# Substitutions in a nanobody directed at a MazG-like protein

The starting design was a 115-residue nanobody (VHH) that could not be placed reliably on its target, an NTP pyrophosphohydrolase MazG-like domain-containing protein from Bacillota. All structures were predicted by computer, and all outcomes were calculated from their interfaces rather than measured.

Target sequence: METFTLNEMQEMQKKLQEKYQGKWEPIEIETGKNKMLWMIAEMGEVIDIVKKNGAQKAVTEPALRNDLVEELADVLMFYNDILLCYGITPEELKQAYVAKFEKNMTRW

Starting nanobody: QLQLVESGGGLVQAGGSMRLSCAASRNISRMMVGWHRQAPGKQRELVAKILRGVAIYADSVKGRFTISRDNTKNTVYLQMNSLKVEDTAVYYCAAVPPRGSDAYWGQGTQVTVSS

Structure prediction before any mutation:
Amino acid sequence: METFTLNEMQEMQKKLQEKYQGKWEPIEIETGKNKMLWMIAEMGEVIDIVKKNGAQKAVTEPALRNDLVEELADVLMFYNDILLCYGITPEELKQAYVAKFEKNMTRW
Amino acid sequence: QLQLVESGGGLVQAGGSMRLSCAASRNISRMMVGWHRQAPGKQRELVAKILRGVAIYADSVKGRFTISRDNTKNTVYLQMNSLKVEDTAVYYCAAVPPRGSDAYWGQGTQVTVSS
């Protein structure tokens, strides 16, 4: 089964952070607000691709699809940086996610 | 290598207006860009910053100053209205690349507000 887990993603972020220590903003509670701002900016890149090219073209043309996926990966990288900044574990996030899913399934 | 050059500073009477410009030597569209200022005897402080149209202002300038950017000209602006004597400072342009810990800084432009 091909899975890509939050644990694996966070380990990759830690490796990148180690490699660029001194050049990249550190992962700390104080930098979490900046990671949020960068994540929002990266989502803006995703939006720009869709707005400029149209959604159909963005998902069907190979070069545009590659750009779209790369920007979405950047969003996910910053999302995981936020989790690391605030010490939120994959298990904590899973529990919240599943609970929210079950609540939403019973609203109707 | 990124160079930032401020312009537009000078002497202005209290209650007046002034517009600062910061020209970048290359594309800054993905950077967090902004303005800081340093008054005599004080530490440098954030005035305003902008990332993709989301602007953040120091409380002391909210409602009076507006930050904007023109990515086609690689330029950042600070429109300063209702100027006060306490706004007197050297104003510095700053740009932070994605994930970067350090900003690129301009050399600064003096703004002097006379009563």
């Amino acid at each position: 089964m091909e899975t890509f887990t939050l644990n694996e993603m966070q380990e990759m972020q830690k490796k990148l952070q180690e490699k660029y220590q001194g050049k990249w903003e550190p992962i700390e509670i104080e930098t979490g607000k900046n990671k949020m701002l960068w994540m929002i900016a990266e989502m803006g890149e995703v939006i720009d691709i869709v707005k400029k090219n149209g959604a159909q073209k963005a998902v069907t043309e190979p070069a545009l699809r590659n750009d779209l996926v790369e920007e979405l990966a950047d969003v996910l990288m910053f999302y995981n940086d936020i989790l690391l900044c605030y010490g939120i574990t994959p298990e904590e996030l899973k529990q919240a996610y599943v609970a929210k899913f079950e609540k939403n399934m019973t609203r109707w | 290598q990124l160079q930032l050059v401020e312009s537009g500073g000078g002497l202005v009477q209290a209650g007046g207006s002034m517009r600062l410009s910061c020209a970048a030597s290359r594309n800054i569209s993905r950077m967090m860009v902004g303005w800081h200022r340093q008054a005599p005897g004080k530490q440098r402080e954030l005035v305003a910053k902008i990332l993709r149209g989301v602007a953040i202002y120091a409380d002391s300038v909210k409602g009076r100053f507006t930050i904007s950017r023109d990515n086609t000209k690689n330029t950042v602006y600070l429109q300063m209205n209702s100027l006060k004597v306490e706004d007197t400072a050297v104003y510095y342009c700053a740009a932070v690349p994605p994930r970067g810990s350090d900003a690129y800084w301009g050399q600064g432009t003096q703004v002097t507000v006379s009563s």

Residues are numbered sequentially along each chain, without an antibody numbering scheme. Every substitution was in the nanobody, and each design was compared with the template, the best design up to that point.

## Arg52 to Lys and Ile56 to Leu

Changing Arg52 to Lys and Ile56 to Leu, both in CDR2, gave a design that ranked worse and was dropped. Neither it nor the template had a dependable pose, so contacts could not explain the difference.

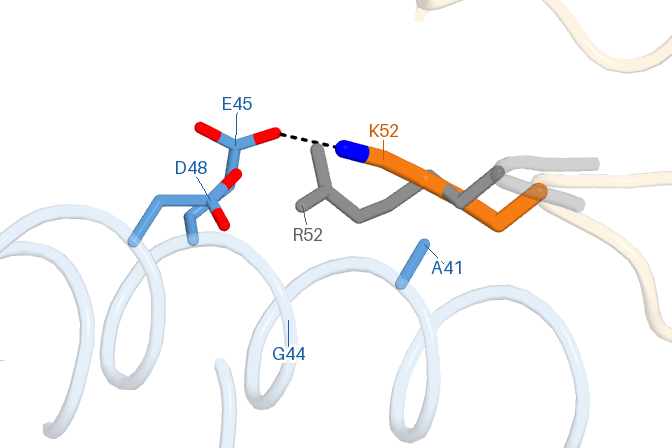
Arg52 to Lys, with the old side chain in gray, the new one in orange, and target Ala41, Gly44, Glu45 and Asp48 in blue. Only one of the repeated predictions is pictured each time, with dashes for its possible hydrogen bonds; the discussion ignores those that don't recur across predictions.

## Gly100 to Ile

Substituting Gly100 to Ile in CDR3 was predicted to strengthen binding, and this design became the template. The nanobody now took a defined position, with Ile100 grazing target loop residues Lys23, Trp24 and Glu25. With so little contact, the gain may have come from a branched residue restricting a backbone that glycine had left flexible.

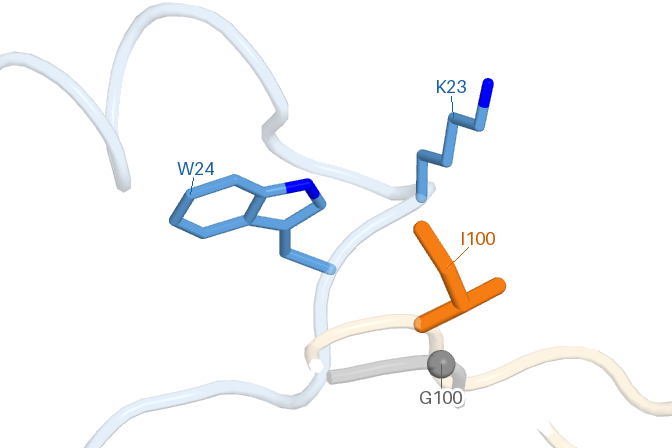
Gly100 to Ile beside target Lys23 and Trp24.

## Arg99 to Leu and Ser101 to Tyr

The CDR3 pair Arg99 to Leu and Ser101 to Tyr ranked far worse and was not kept. Arg99 had rested against target Trp24 and Phe78, with a salt bridge to Asp74 and a backbone hydrogen bond to Glu25. Ser101 had hydrogen-bonded to the backbone of target Lys23 and touched Glu25. The new design had no reliable placement. Leucine may have lacked reach, or tyrosine may have crowded the target loop.

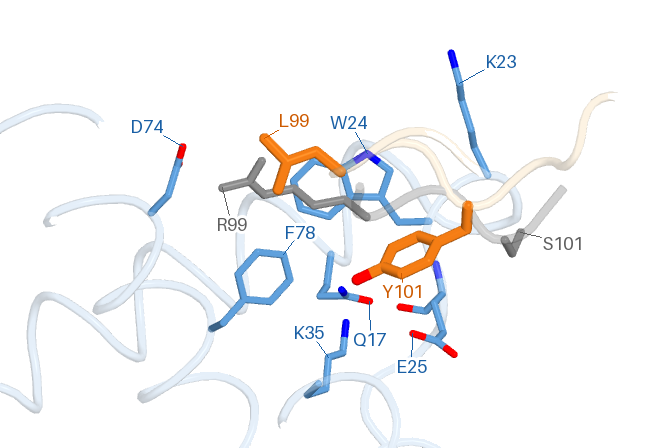
Arg99 to Leu and Ser101 to Tyr, overlaid on the template's pose near target Lys23, Trp24, Glu25, Asp74 and Phe78.

## Leu51 to Phe and Pro98 to Asn

Together, Leu51 to Phe and Pro98 to Asn were predicted to weaken binding greatly, so the template stood. Leu51 in CDR2 had covered target helix residues Leu37, Trp38 and Ala41, and Pro98 in CDR3 had leaned on the same tryptophan. The pose became uncertain, perhaps because phenylalanine was too bulky or because asparagine lacked proline's rigid, nonpolar ring.

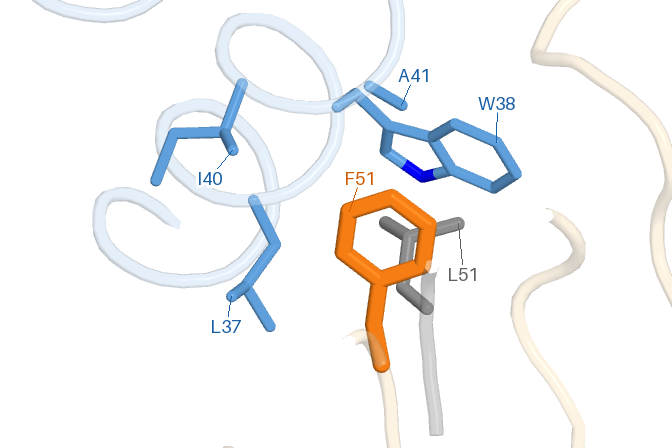
Leu51 to Phe with target Leu37, Trp38, Ile40 and Ala41.

## Arg52 to Lys and Arg99 to Tyr

The design combining Arg52 to Lys and Arg99 to Tyr ranked better, and both were carried forward. Lys52 preserved the salt bridges to target Glu45 and Asp48 and the packing against Ala41 and Gly44, losing a hydrogen bond to the Gly44 backbone. Tyr99 gave up the salt bridge to target Asp74 but kept the contacts with Trp24, Phe78 and Glu25. Nanobody Ile56 also gained contact with target Leu37.

A tyrosine ring plausibly suited its aromatic neighbors. Lys52 had now appeared in both a worse and a better design, and neither substitution was tested alone.

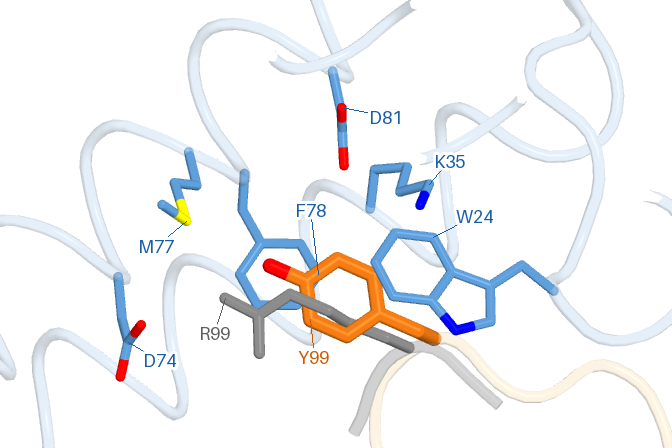
Arg99 to Tyr among target Trp24, Lys35, Asp74, Met77, Phe78 and Asp81.

## Tyr99 to Ile

On its own, Tyr99 to Ile ranked far worse, and tyrosine stayed. The design no longer had a well-defined pose. A short, branched side chain probably could not replace the ring against target Trp24 and Phe78, suggesting that hydrophobic character alone was insufficient.

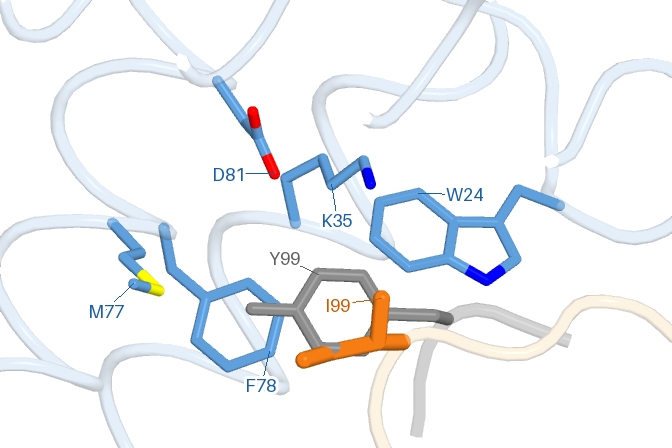
Tyr99 to Ile near target Trp24, Met77 and Phe78.

## Met32 to Phe and Tyr99 to Phe

Much weaker binding was predicted for Met32 to Phe with Tyr99 to Phe, and neither was retained. Met32 in CDR1 had lain against target Leu37 and Trp38, whereas the new design could not be positioned with confidence. A rigid ring may have fitted poorly where flexible methionine had been, or the Tyr99 hydroxyl may have mattered.

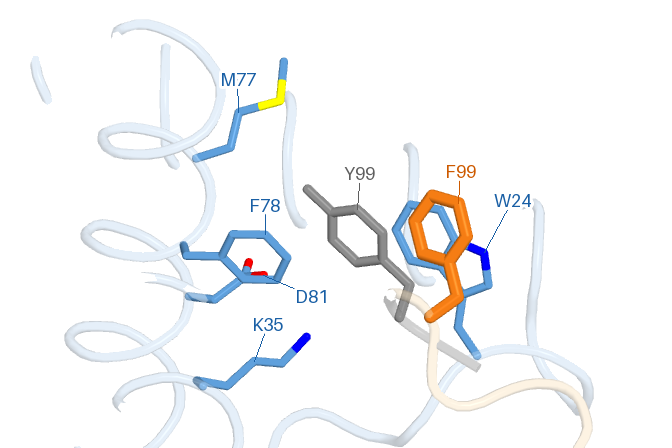
Tyr99 to Phe, overlaid on the template's pose with target Trp24, Lys35, Phe78 and Asp81.

## Ile56 to Val and Ser101 to Lys

With Ile56 to Val and Ser101 to Lys, the design ranked better and replaced the template. The smaller Val56 only brushed target Leu37. Lys101 kept the backbone-to-backbone hydrogen bond with target Lys23 and added a bond to the Gly22 backbone, while serine's other bond to Lys23 and its contact with Glu25 disappeared. Reaching further along the target loop may have helped, although the two effects were not separated.

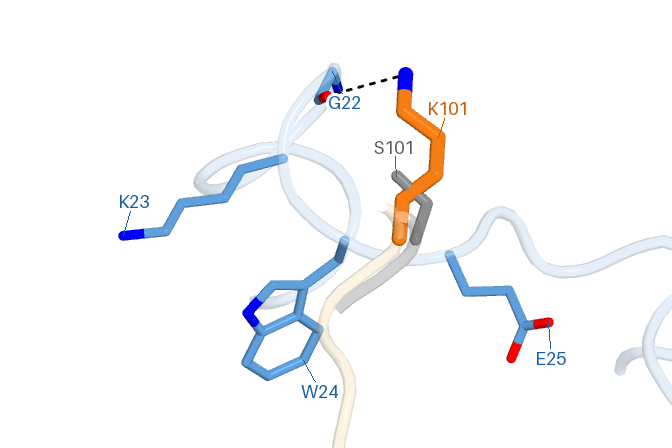
Ser101 to Lys alongside target Gly22, Lys23, Trp24 and Glu25.

## Leu51 to Val and Val54 to Ile

The CDR2 substitutions Leu51 to Val and Val54 to Ile were predicted to strengthen binding, and both entered the template. Val51 still met target Leu37, Trp38 and Ala41, while position 54 shifted its contact from target Leu37 to Ile40. Shrinking one nonpolar side chain and enlarging another may have matched the helix surface more closely.

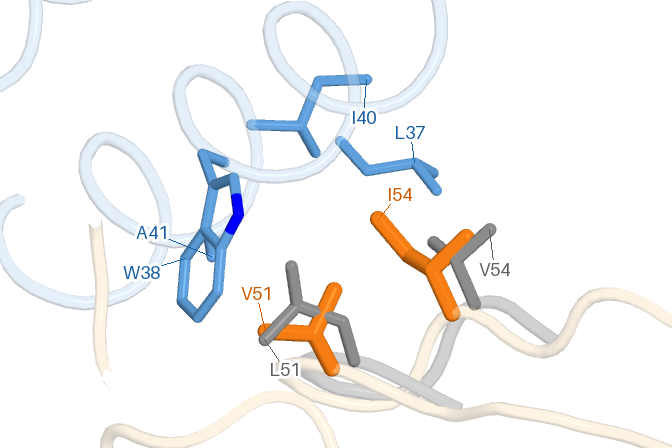
Leu51 to Val and Val54 to Ile with target Leu37, Trp38, Ile40 and Ala41.

## Gly53 to Asp and Pro97 to Lys

Introducing Gly53 to Asp in CDR2 and Pro97 to Lys in CDR3 gave a design that ranked better and became the template. Both before and after, position 53 made no consistent target contact and position 97 only skimmed target Trp38. The contacts did not explain the gain.

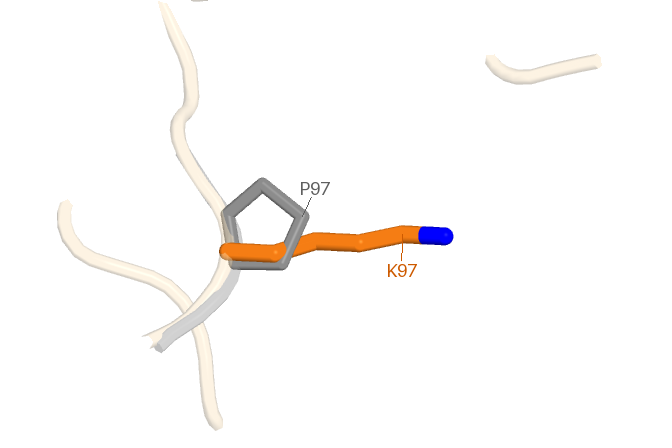
Pro97 to Lys, with no target residue near enough to be drawn.

## Arg30 to Leu and Ile100 to Val

Arg30 to Leu paired with Ile100 to Val ranked far worse and was discarded. Arg30 in CDR1 had formed salt bridges with target Glu45 and Glu71, and Ile100 had rested against target Lys23. No trustworthy pose remained. Removing a positive charge from beside the acidic pair was a likely cause, though the shorter valine may have contributed.

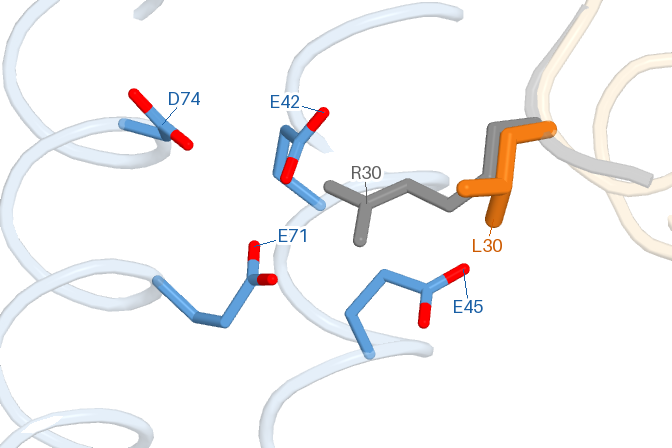
Arg30 to Leu, overlaid on the template's pose near target Glu42, Glu45, Glu71 and Asp74.

## Val51 to Leu and Lys101 to Ser

Reverting Val51 to Leu and Lys101 to Ser was predicted to weaken binding sharply, and the template was unchanged. Leu51 touched the same target residues as valine. Ser101 lost the hydrogen bond to target Gly22 and regained contact with Glu25, while nanobody Val56 lost its contact with target Leu37. The result agreed with the earlier gains involving Val51 and Lys101, without showing which mattered more.

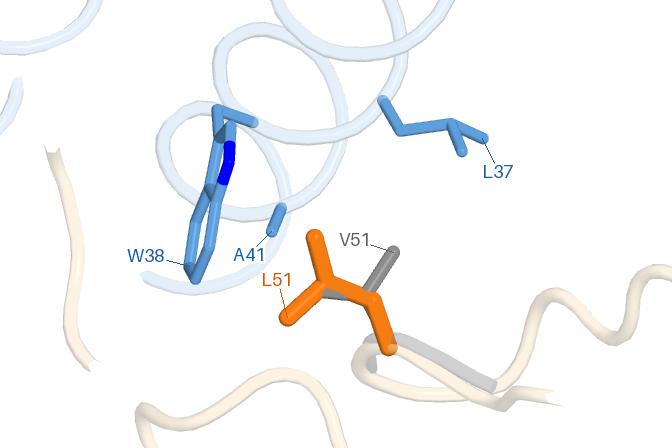
Val51 to Leu facing target Leu37, Trp38 and Ala41.

## Val51 to Thr and Ile100 to Pro

The design carrying Val51 to Thr and Ile100 to Pro ranked far worse and was set aside. Its placement was unresolved. Threonine resembles valine in shape, but its hydroxyl may have suited the nonpolar patch at target Leu37 and Trp38 poorly. Proline could also have distorted CDR3 between the residues that hydrogen-bonded to the target loop.

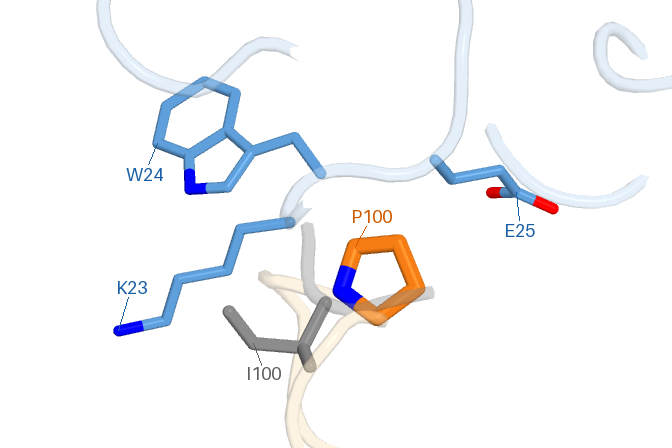
Ile100 to Pro, overlaid on the template's pose beside target Lys23, Trp24 and Glu25.

## Arg30 to Tyr and Lys101 to Met

Binding was predicted to weaken greatly with Arg30 to Tyr and Lys101 to Met, so neither was adopted. Tyr30 made only glancing contact with target Trp38, and the salt bridges to Glu45 and Glu71 were gone. Met101 kept the backbone bond to target Lys23 but lay against Gly22 without hydrogen bonding. Either loss of polar contacts could have been responsible.

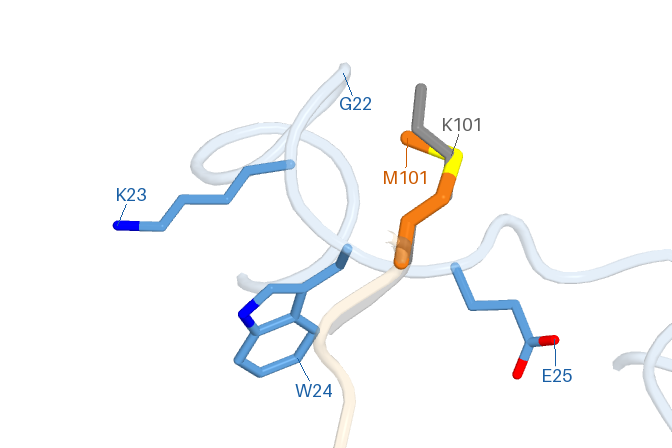
Lys101 to Met alongside target Gly22, Lys23, Trp24 and Glu25.

## Lys52 to Met and Pro98 to Tyr

Combining Lys52 to Met with Pro98 to Tyr ranked far worse, leaving the template in place. The design lacked a reliable pose. Neutral methionine could not reproduce the salt bridges to target Glu45 and Asp48, and tyrosine may have disturbed the loop where proline had met target Trp38.

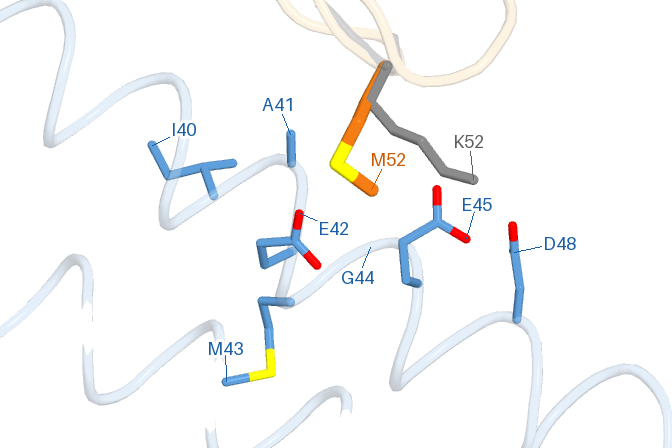
Lys52 to Met, overlaid on the template's pose near target Ala41, Gly44, Glu45 and Asp48.

## Ala103 to Pro

Ala103 to Pro in CDR3 ranked about the same, and alanine was kept. Neither residue touched the target consistently, in keeping with the neutral result.

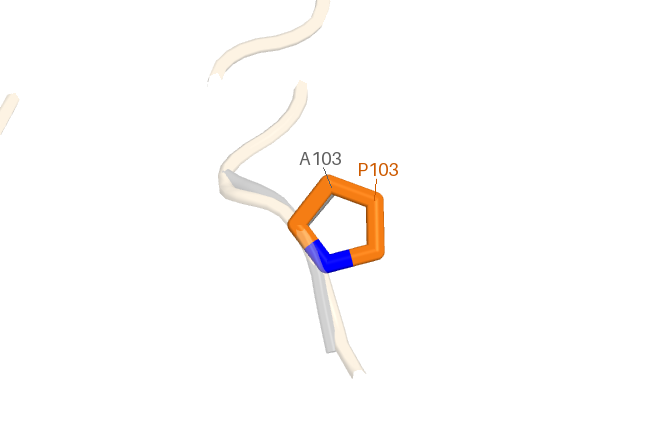
Ala103 to Pro, with no target residue close enough to be shown.

## The final design and what the target favored

The best design arose when Gly53 to Asp and Pro97 to Lys were added to a template already carrying Val51, Lys52, Ile54, Val56, Tyr99, Ile100 and Lys101. It ranked far better than the starting nanobody, and its interface was predicted with confidence.

Final nanobody: QLQLVESGGGLVQAGGSMRLSCAASRNISRMMVGWHRQAPGKQRELVAKIVKDIAVYADSVKGRFTISRDNTKNTVYLQMNSLKVEDTAVYYCAAVKPYIKDAYWGQGTQVTVSS

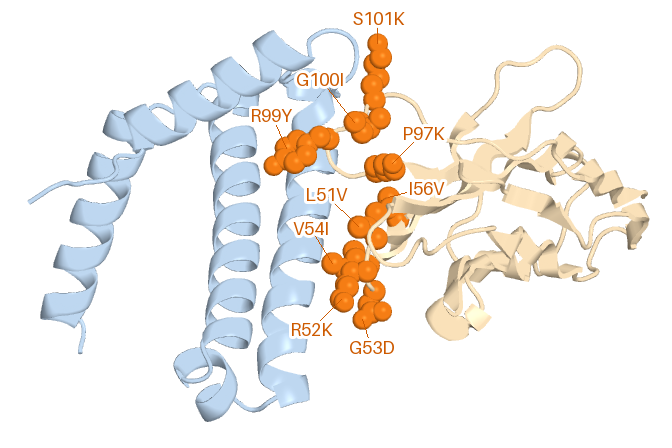
The final complex, with the target in pale blue, the nanobody in pale orange, and side chains that differ from the start as orange spheres.

The predictions favored a binder that matched three kinds of target surface. The nonpolar helix face of Leu37, Trp38, Ile40 and Ala41 was covered by modestly sized hydrophobic side chains, namely nanobody Met32, Val51, Ile54, Val56 and Pro98, while nanobody Lys49 hydrogen-bonded to nearby target Asn34. The target's acidic Glu45, Asp48 and Glu71 were met by positive charges on nanobody Arg30 and Lys52. The target loop from Gly22 to Glu25 paired with the CDR3 backbone, where the preferred residues were Tyr99, whose ring reached target Trp24 and Phe78, a branched Ile100, and a long, hydrogen-bonding Lys101.

Single substitutions showed that the predictions disfavored isoleucine at nanobody position 99 and glycine at 100. Paired substitutions, which left individual effects uncertain, argued against removing the positive charge at 30, 52 or 101, placing aromatic rings at 32, 51 or 98, making 51 polar, or putting valine or proline at 100.